# A helical minibinder against a Pontibacter response regulator

The binder covered a patch of helices and adjoining loops on a Pontibacter response regulator, or possibly one domain of it. This surface was largely hydrophobic, with polar residues around it and aspartates at one end.

Target sequence: MRIAIFENEYDAAVRTPFQAVNIIYFNNSLSVENFPSSQAFGKFYKINQYDKVFIDIDLSKNSEMDGFDVAREILKLGYPETRIIILTGHLGIQAKIVEKGLPKLKVVTKPIFLDDLRAALQ

Starting binder, 72 residues: MSLSEEERRELNEILMEIVELAQGEEIKRIYSEEEIERKKRLIGLLPPRPKIYAAKALEAVKRRQEELRRRQ

Helix 1 of the binder ran from the target's Asp115 and Asp116, past Phe113 and Leu114, to Thr16 and Ala20, while helix 3 lay against target Ile23, Ile24 and Tyr25. All structures here were predicted, and every binding outcome was computed from them, not measured. A script chose the mutations, applying each set to the best binder so far, the working design.

## Helix 1 and its neighbours

The first design changed binder Met16 to Gln and Tyr53 to Arg. The methionine had packed against target Thr16, Pro17 and Leu114, the tyrosine against Ile23 and Ile24. The predicted interface was far less stable, with no reliable placement of the binder. Both sites became more polar at once, so neither mutation could be singled out.

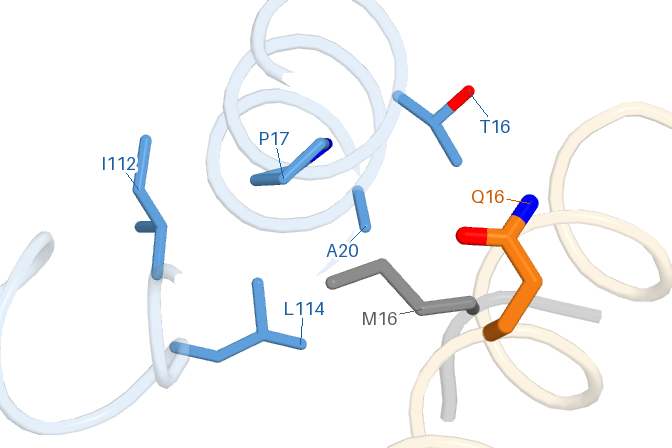
Met16 to Gln, overlaid on the earlier pose near target Thr16, Pro17 and Leu114, with the old side chain gray, the new one orange and target residues blue. Throughout, dashed lines are the polar contacts of just the one model drawn; the description keeps to bonds found in a majority of the models.

Next came binder Arg8 to Thr, Arg9 to Lys and Leu15 to Phe. Arg8 had rested on target Phe113 and formed salt bridges with Asp115 and Asp116, Arg9 had grazed Phe113, and Leu15 had contacted Ile24 and Leu114. Predicted binding strongly favored the working design, and the variant's position was uncertain. Threonine cannot form salt bridges, though a bulky phenylalanine may also have fitted poorly.

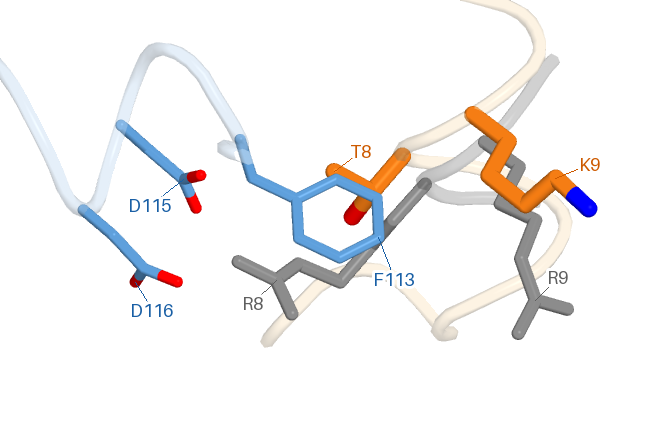
Arg8 to Thr and Arg9 to Lys, overlaid on the earlier pose beside target Phe113, Asp115 and Asp116.

Binder Ile18 to Arg and Val19 to Arg replaced side chains lying against target Ile24 and against Thr16, Gln19 and Ala20, respectively. The pair was predicted to reduce affinity sharply. No convincing complex emerged, plausibly because long, charged side chains are hard to bury on an uncharged surface.

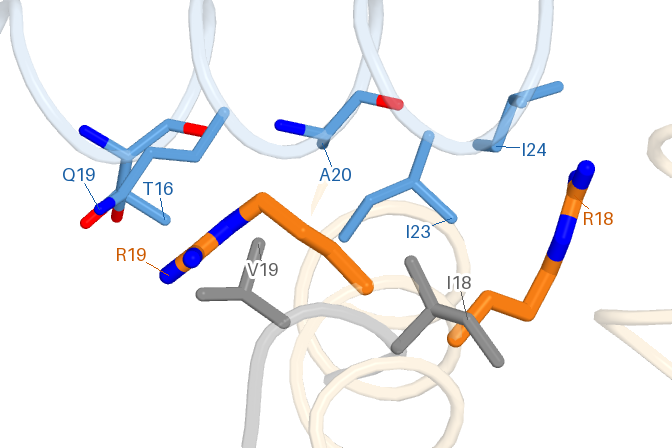
Ile18 to Arg and Val19 to Arg, overlaid on the earlier pose near target Gln19, Ala20 and Ile24.

Binder Arg8 to His, at the salt bridges with the target aspartates, was paired with Ala22 to Ile, where alanine had just brushed target Ile23. The modelled interface was much less stable and had no well-defined arrangement. Short and mostly neutral, histidine probably substituted poorly for arginine, although crowding by isoleucine remained possible.

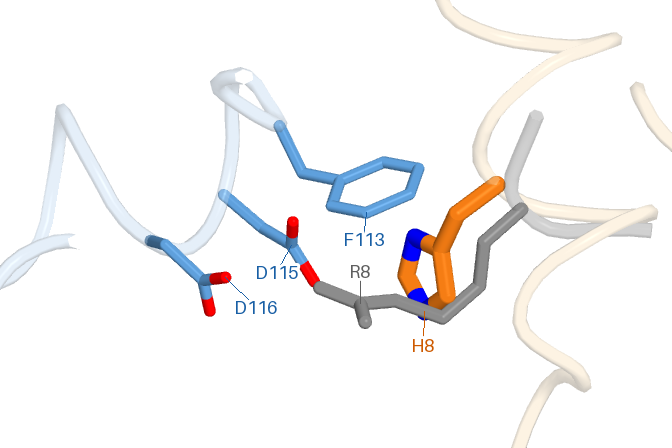
Arg8 to His, overlaid on the earlier pose beside target Phe113, Asp115 and Asp116.

## Helix 3 and the Ile24 edge

Another design combined binder Arg29 to Lys, Tyr53 to Arg and Ala55 to Leu. Only the tyrosine had made steady contact, with target Ile23 and Ile24. The variant had the advantage in predicted binding and became the working design.

Arg53 lay against target Ile24 and Asn27 and hydrogen-bonded to the Ile24 backbone, a bond that binder Arg49 gave up. Binder Arg8 gained packing with Asp115 and Val19 with Ile24, while Ile18 left Ile24 and Asn12 lost its bond to the Ile112 backbone. Arginine may suit this edge by combining a nonpolar stem with a polar tip. Yet it had also appeared in the first design, so the context evidently mattered, and Lys29 or Leu55 may have helped without touching the target.

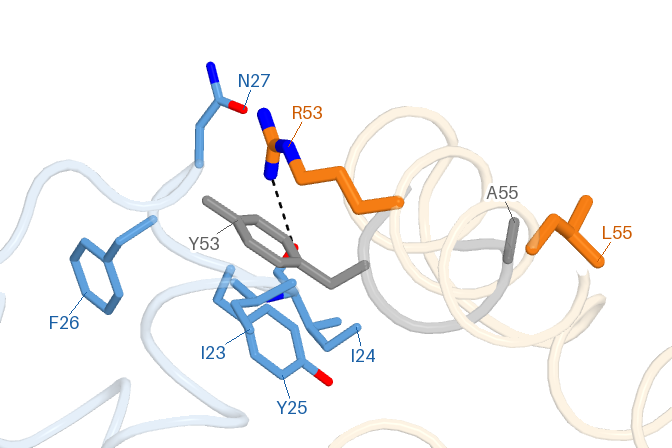
Tyr53 to Arg and Ala55 to Leu near target Ile24, Tyr25 and Asn27, with the old binder overlaid on the new pose.

Binder Ile52 to Glu and Ala60 to Lys altered helix 3 positions with no steady target contact. The pair was computed to enhance affinity, and this became the working design. Neither new residue reached the target, though binder Glu20 now packed against target Thr16. The contacts hardly explained the gain; perhaps the charges suited exposed sites on the helix.

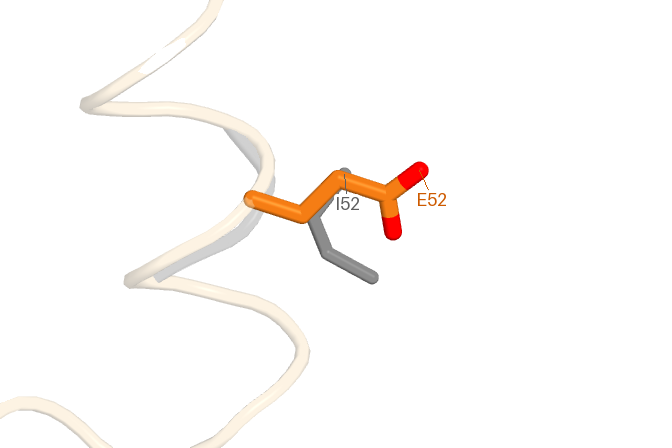
Ile52 to Glu, with no target residue close enough to be drawn.

## Around Thr16, Pro17 and Leu114

Binder Met16 to Gln was then combined with Ala57 to Leu. Methionine now rested on target Thr16 and Pro17, while the alanine made no lasting contact. The predicted interface was about as stable as before, so the working design stayed. Gln16 kept those neighbours, added Leu114 and hydrogen-bonded to the Ile112 backbone, and Leu57 reached Ile23 and Ile24. Binder Val19 lost Ile24 and Gln23 lost Ile23, so gains and losses may have cancelled.

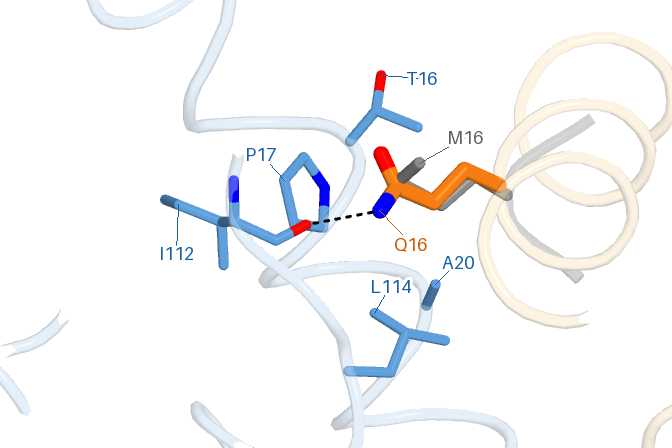
Met16 to Gln among target Thr16, Pro17, Ile112 and Leu114.

The same Met16 to Gln, at target Thr16 and Pro17, was tried with binder Ser4 to Thr and Leu45 to Tyr, both outside the steady interface. The working design was far ahead in predicted binding. Gln16 touched Pro17 and Leu114 without the backbone bond, and neither partner mutation engaged the target. Since glutamine had just been tolerated, an indirect effect of Thr4 or Tyr45 seemed plausible, but the contacts left the size of the loss unexplained.

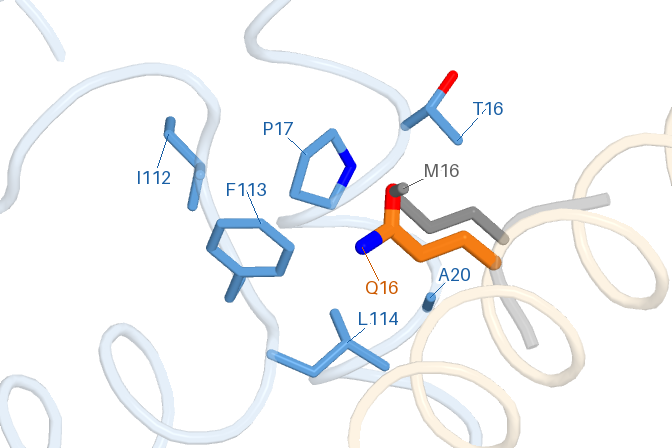
Met16 to Gln near target Pro17, Ile112 and Leu114.

Binder Asn12 to Leu came with Pro50 to Leu. The asparagine had packed against target Phe113 and hydrogen-bonded to the Leu114 backbone; the proline had sat on Ile24 and Tyr25. These mutations were predicted to cut affinity severely, leaving the binding mode unresolved. Leucine's side chain cannot hydrogen-bond, and replacing the compact proline may have disturbed helix 3 as well.

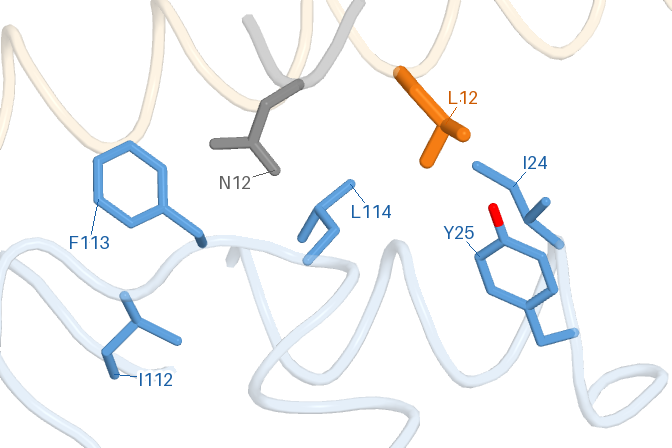
Asn12 to Leu near target Ile112, Phe113 and Leu114.

Binder Asn12 to Ile, Met16 to Tyr and Arg53 to Leu changed the residues bonded to the target's Leu114 and Ile24 backbones and the one covering Thr16 and Pro17. The computed interface was far less stable, with no dependable pose. Removing those polar anchors was a likely cause, though the larger tyrosine could have contributed.

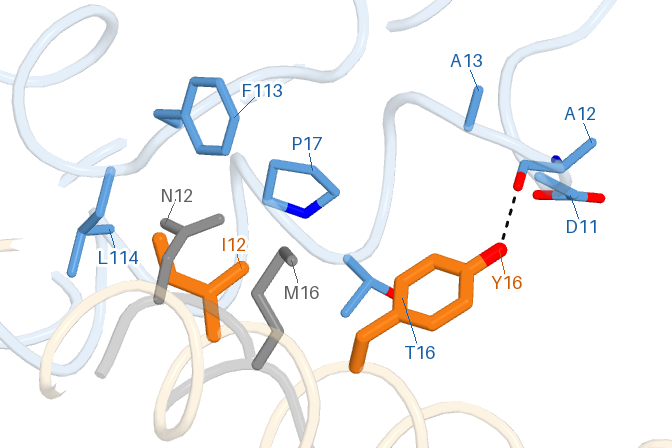
Asn12 to Ile and Met16 to Tyr near target Thr16, Pro17, Phe113 and Leu114.

## The rim from Thr16 to Asn27

The following design carried binder Glu20 to Gln, Gln23 to Leu and Arg53 to Lys. Glu20 had hydrogen-bonded to target Thr16, Gln23 had touched Ile23, and Arg53 had engaged Ile24 and Asn27. Predicted binding was roughly a tie, and the working design was kept. Gln20 stayed against Thr16 but bonded to target Gln19, Leu23 covered Gln19 and Ile23, and Lys53 lay on Ile24 while bonding to Asn27. This rim apparently allowed one hydrogen bond to be traded for another.

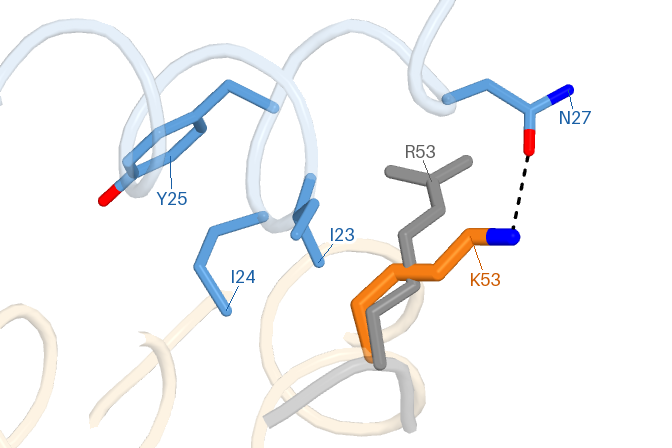
Arg53 to Lys beside target Ile24 and Asn27.

Binder Met16 to Ala, Pro50 to Asn and Arg53 to Ala replaced residues covering target Thr16, Pro17, Ile24, Tyr25 and Asn27. Modelling classed the set as strongly affinity-reducing and could not settle the binder's position. Packing was probably lost from both contacting helices together.

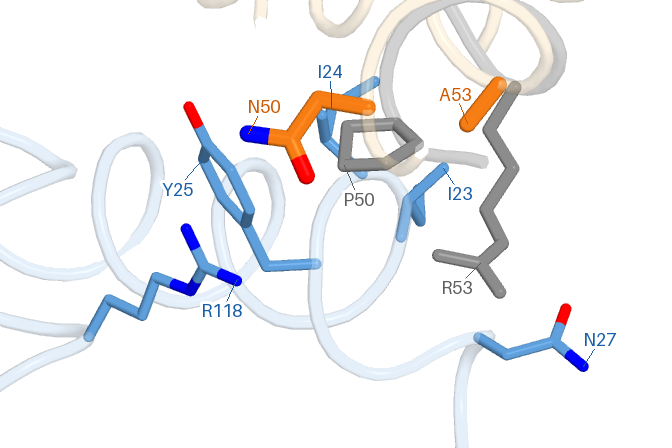
Pro50 to Asn and Arg53 to Ala, overlaid on the earlier pose near target Ile24, Tyr25 and Asn27.

Binder Met16 to Gly and Glu20 to Asp shortened two side chains touching target Thr16, the methionine also reaching Pro17. The predicted interface was less stable. Asp20 preserved the packing and hydrogen bond with Thr16, whereas Gly16 only skimmed Thr16 and Ala20. Glycine was thus the likelier cause, leaving a gap and perhaps loosening the helix.

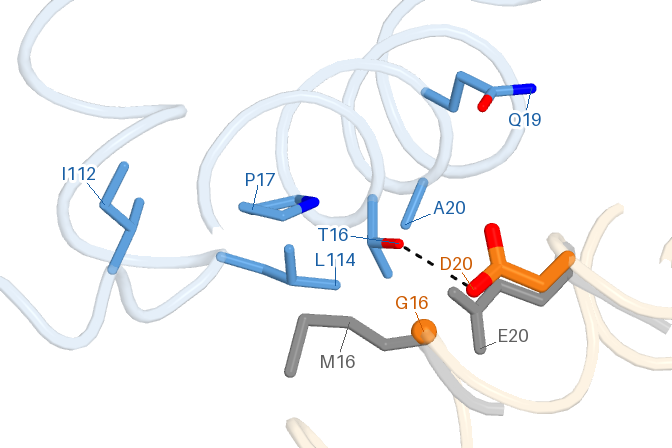
Met16 to Gly and Glu20 to Asp near target Thr16, Pro17 and Ala20.

## The Leu114 flank and the adjoining helix

Binder Met16 to Gln, over target Thr16 and Pro17, was next paired with Ile27 to Leu, in a loop without steady target contact. Neither design had a clear edge in predicted binding, so the working design remained. Gln16 again packed against Thr16, Pro17 and Leu114 and bonded to the Ile112 backbone, while binder Glu20 lost its packing with Thr16. Similar in length to methionine, glutamine seemed able to fill the same space.

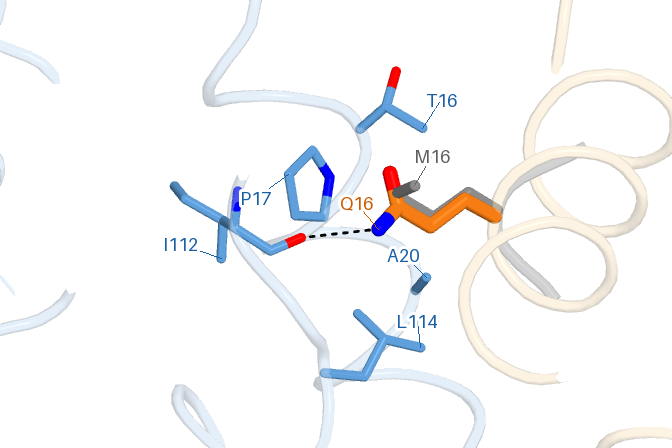
Met16 to Gln beside target Thr16, Pro17, Ile112 and Leu114.

Binder Leu15 to Ala and Gln23 to Phe altered the contacts with target Leu114 and Ile23, respectively. The expected effect was a large loss of affinity, and no trustworthy pose was found. Because position 23 had accepted leucine, a cavity beside Leu114 was the more tempting explanation, but phenylalanine's bulk was not excluded.

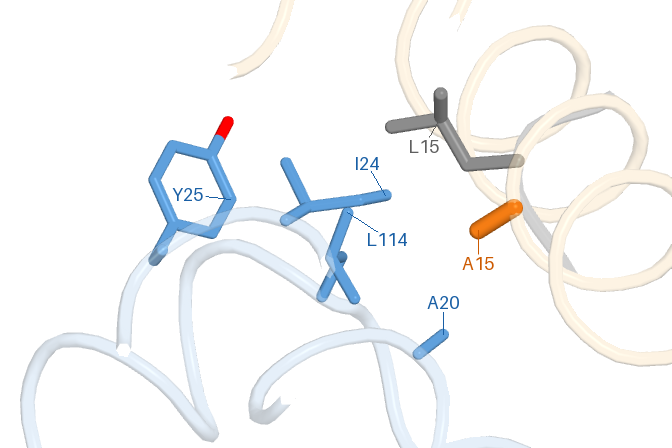
Leu15 to Ala, with target Ala20, Ile24, Tyr25 and Leu114.

Binder Asn12 to Asp, at target Phe113 and the Leu114 backbone, accompanied Met16 to Gln, at Thr16 and Pro17. The modelled interface was far less stable. Gln16 made the contacts seen when it was tolerated, and Asp12 kept the backbone bond but placed negative charge near target Asp115. Binder Leu15 gained Tyr25, but Arg8 lost Phe113 and its Asp116 salt bridge, and Glu20 lost its bond to Thr16. Charge repulsion was the most plausible reading.

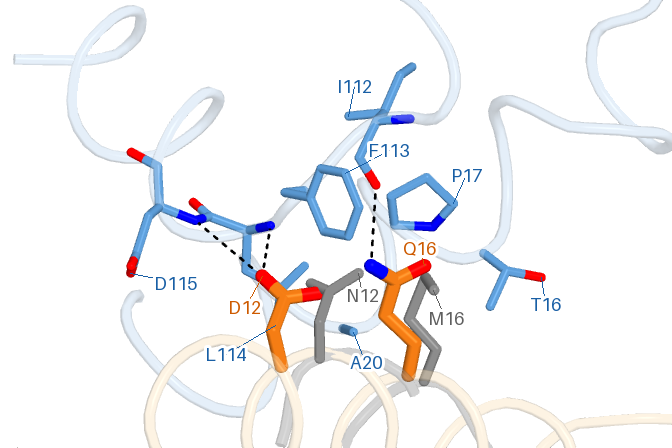
Asn12 to Asp and Met16 to Gln near target Ile112, Phe113, Leu114 and Asp115.

Binder Asn12 to Pro, Leu46 to Arg and Arg53 to Tyr changed the residues bonded to the target's Leu114 and Ile24 backbones, plus a loop leucine that grazed Tyr25. Predicted binding heavily favored the working design, and the variant had no credible placement. Tyrosine had been workable in the starting binder, so suspicion fell mainly on proline, which removes the side-chain amide and tends to break helices.

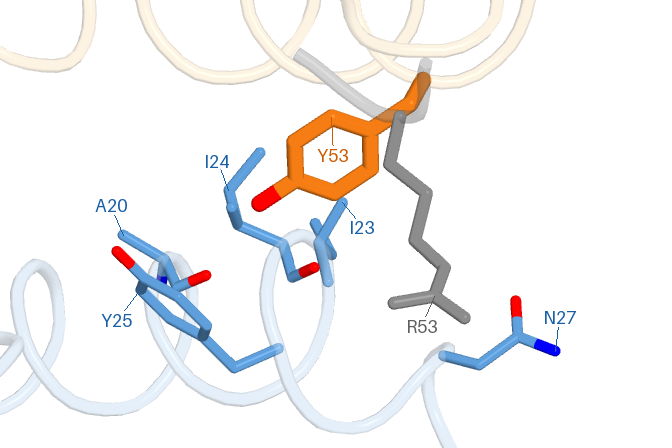
Arg53 to Tyr, overlaid on the earlier pose near target Ile23, Ile24 and Asn27.

## The interface as a whole

The best design carried Arg29 to Lys, Ile52 to Glu, Tyr53 to Arg, Ala55 to Leu and Ala60 to Lys. It was predicted to bind far better than the starting binder, with a confidently modelled interface.

Final binder: MSLSEEERRELNEILMEIVELAQGEEIKKIYSEEEIERKKRLIGLLPPRPKERALKALEKVKRRQEELRRRQ

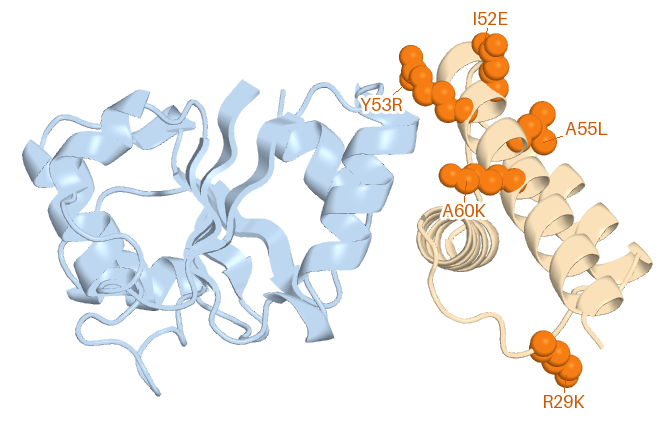
The final complex, with the target pale blue, the binder pale orange and side chains that differ from the start as orange spheres.

Since mutations always came in groups, the preferences at each position were inferences. On helix 1, the predictions favored arginine at binder position 8, facing the target aspartates, and a neutral asparagine at 12, bonded to the Leu114 backbone. They favored moderate-sized hydrophobic residues at 15 and 19, against target Leu114, Ala20 and Ile24, and a long, uncharged side chain at 16, methionine or sometimes glutamine, over Thr16 and Pro17.

On helix 3, they favored proline at binder position 50 against target Ile24 and Tyr25, and arginine or lysine at 53, lying across Ile24 toward Asn27. Binder positions 20 and 23 allowed some variation, and even positions away from the target influenced the outcome. The predictions argued against negative charge near target Asp115, arginines at binder 18 and 19, shrinking the side chains at 15 and 16, and giving up the polar contacts at 8 and 12.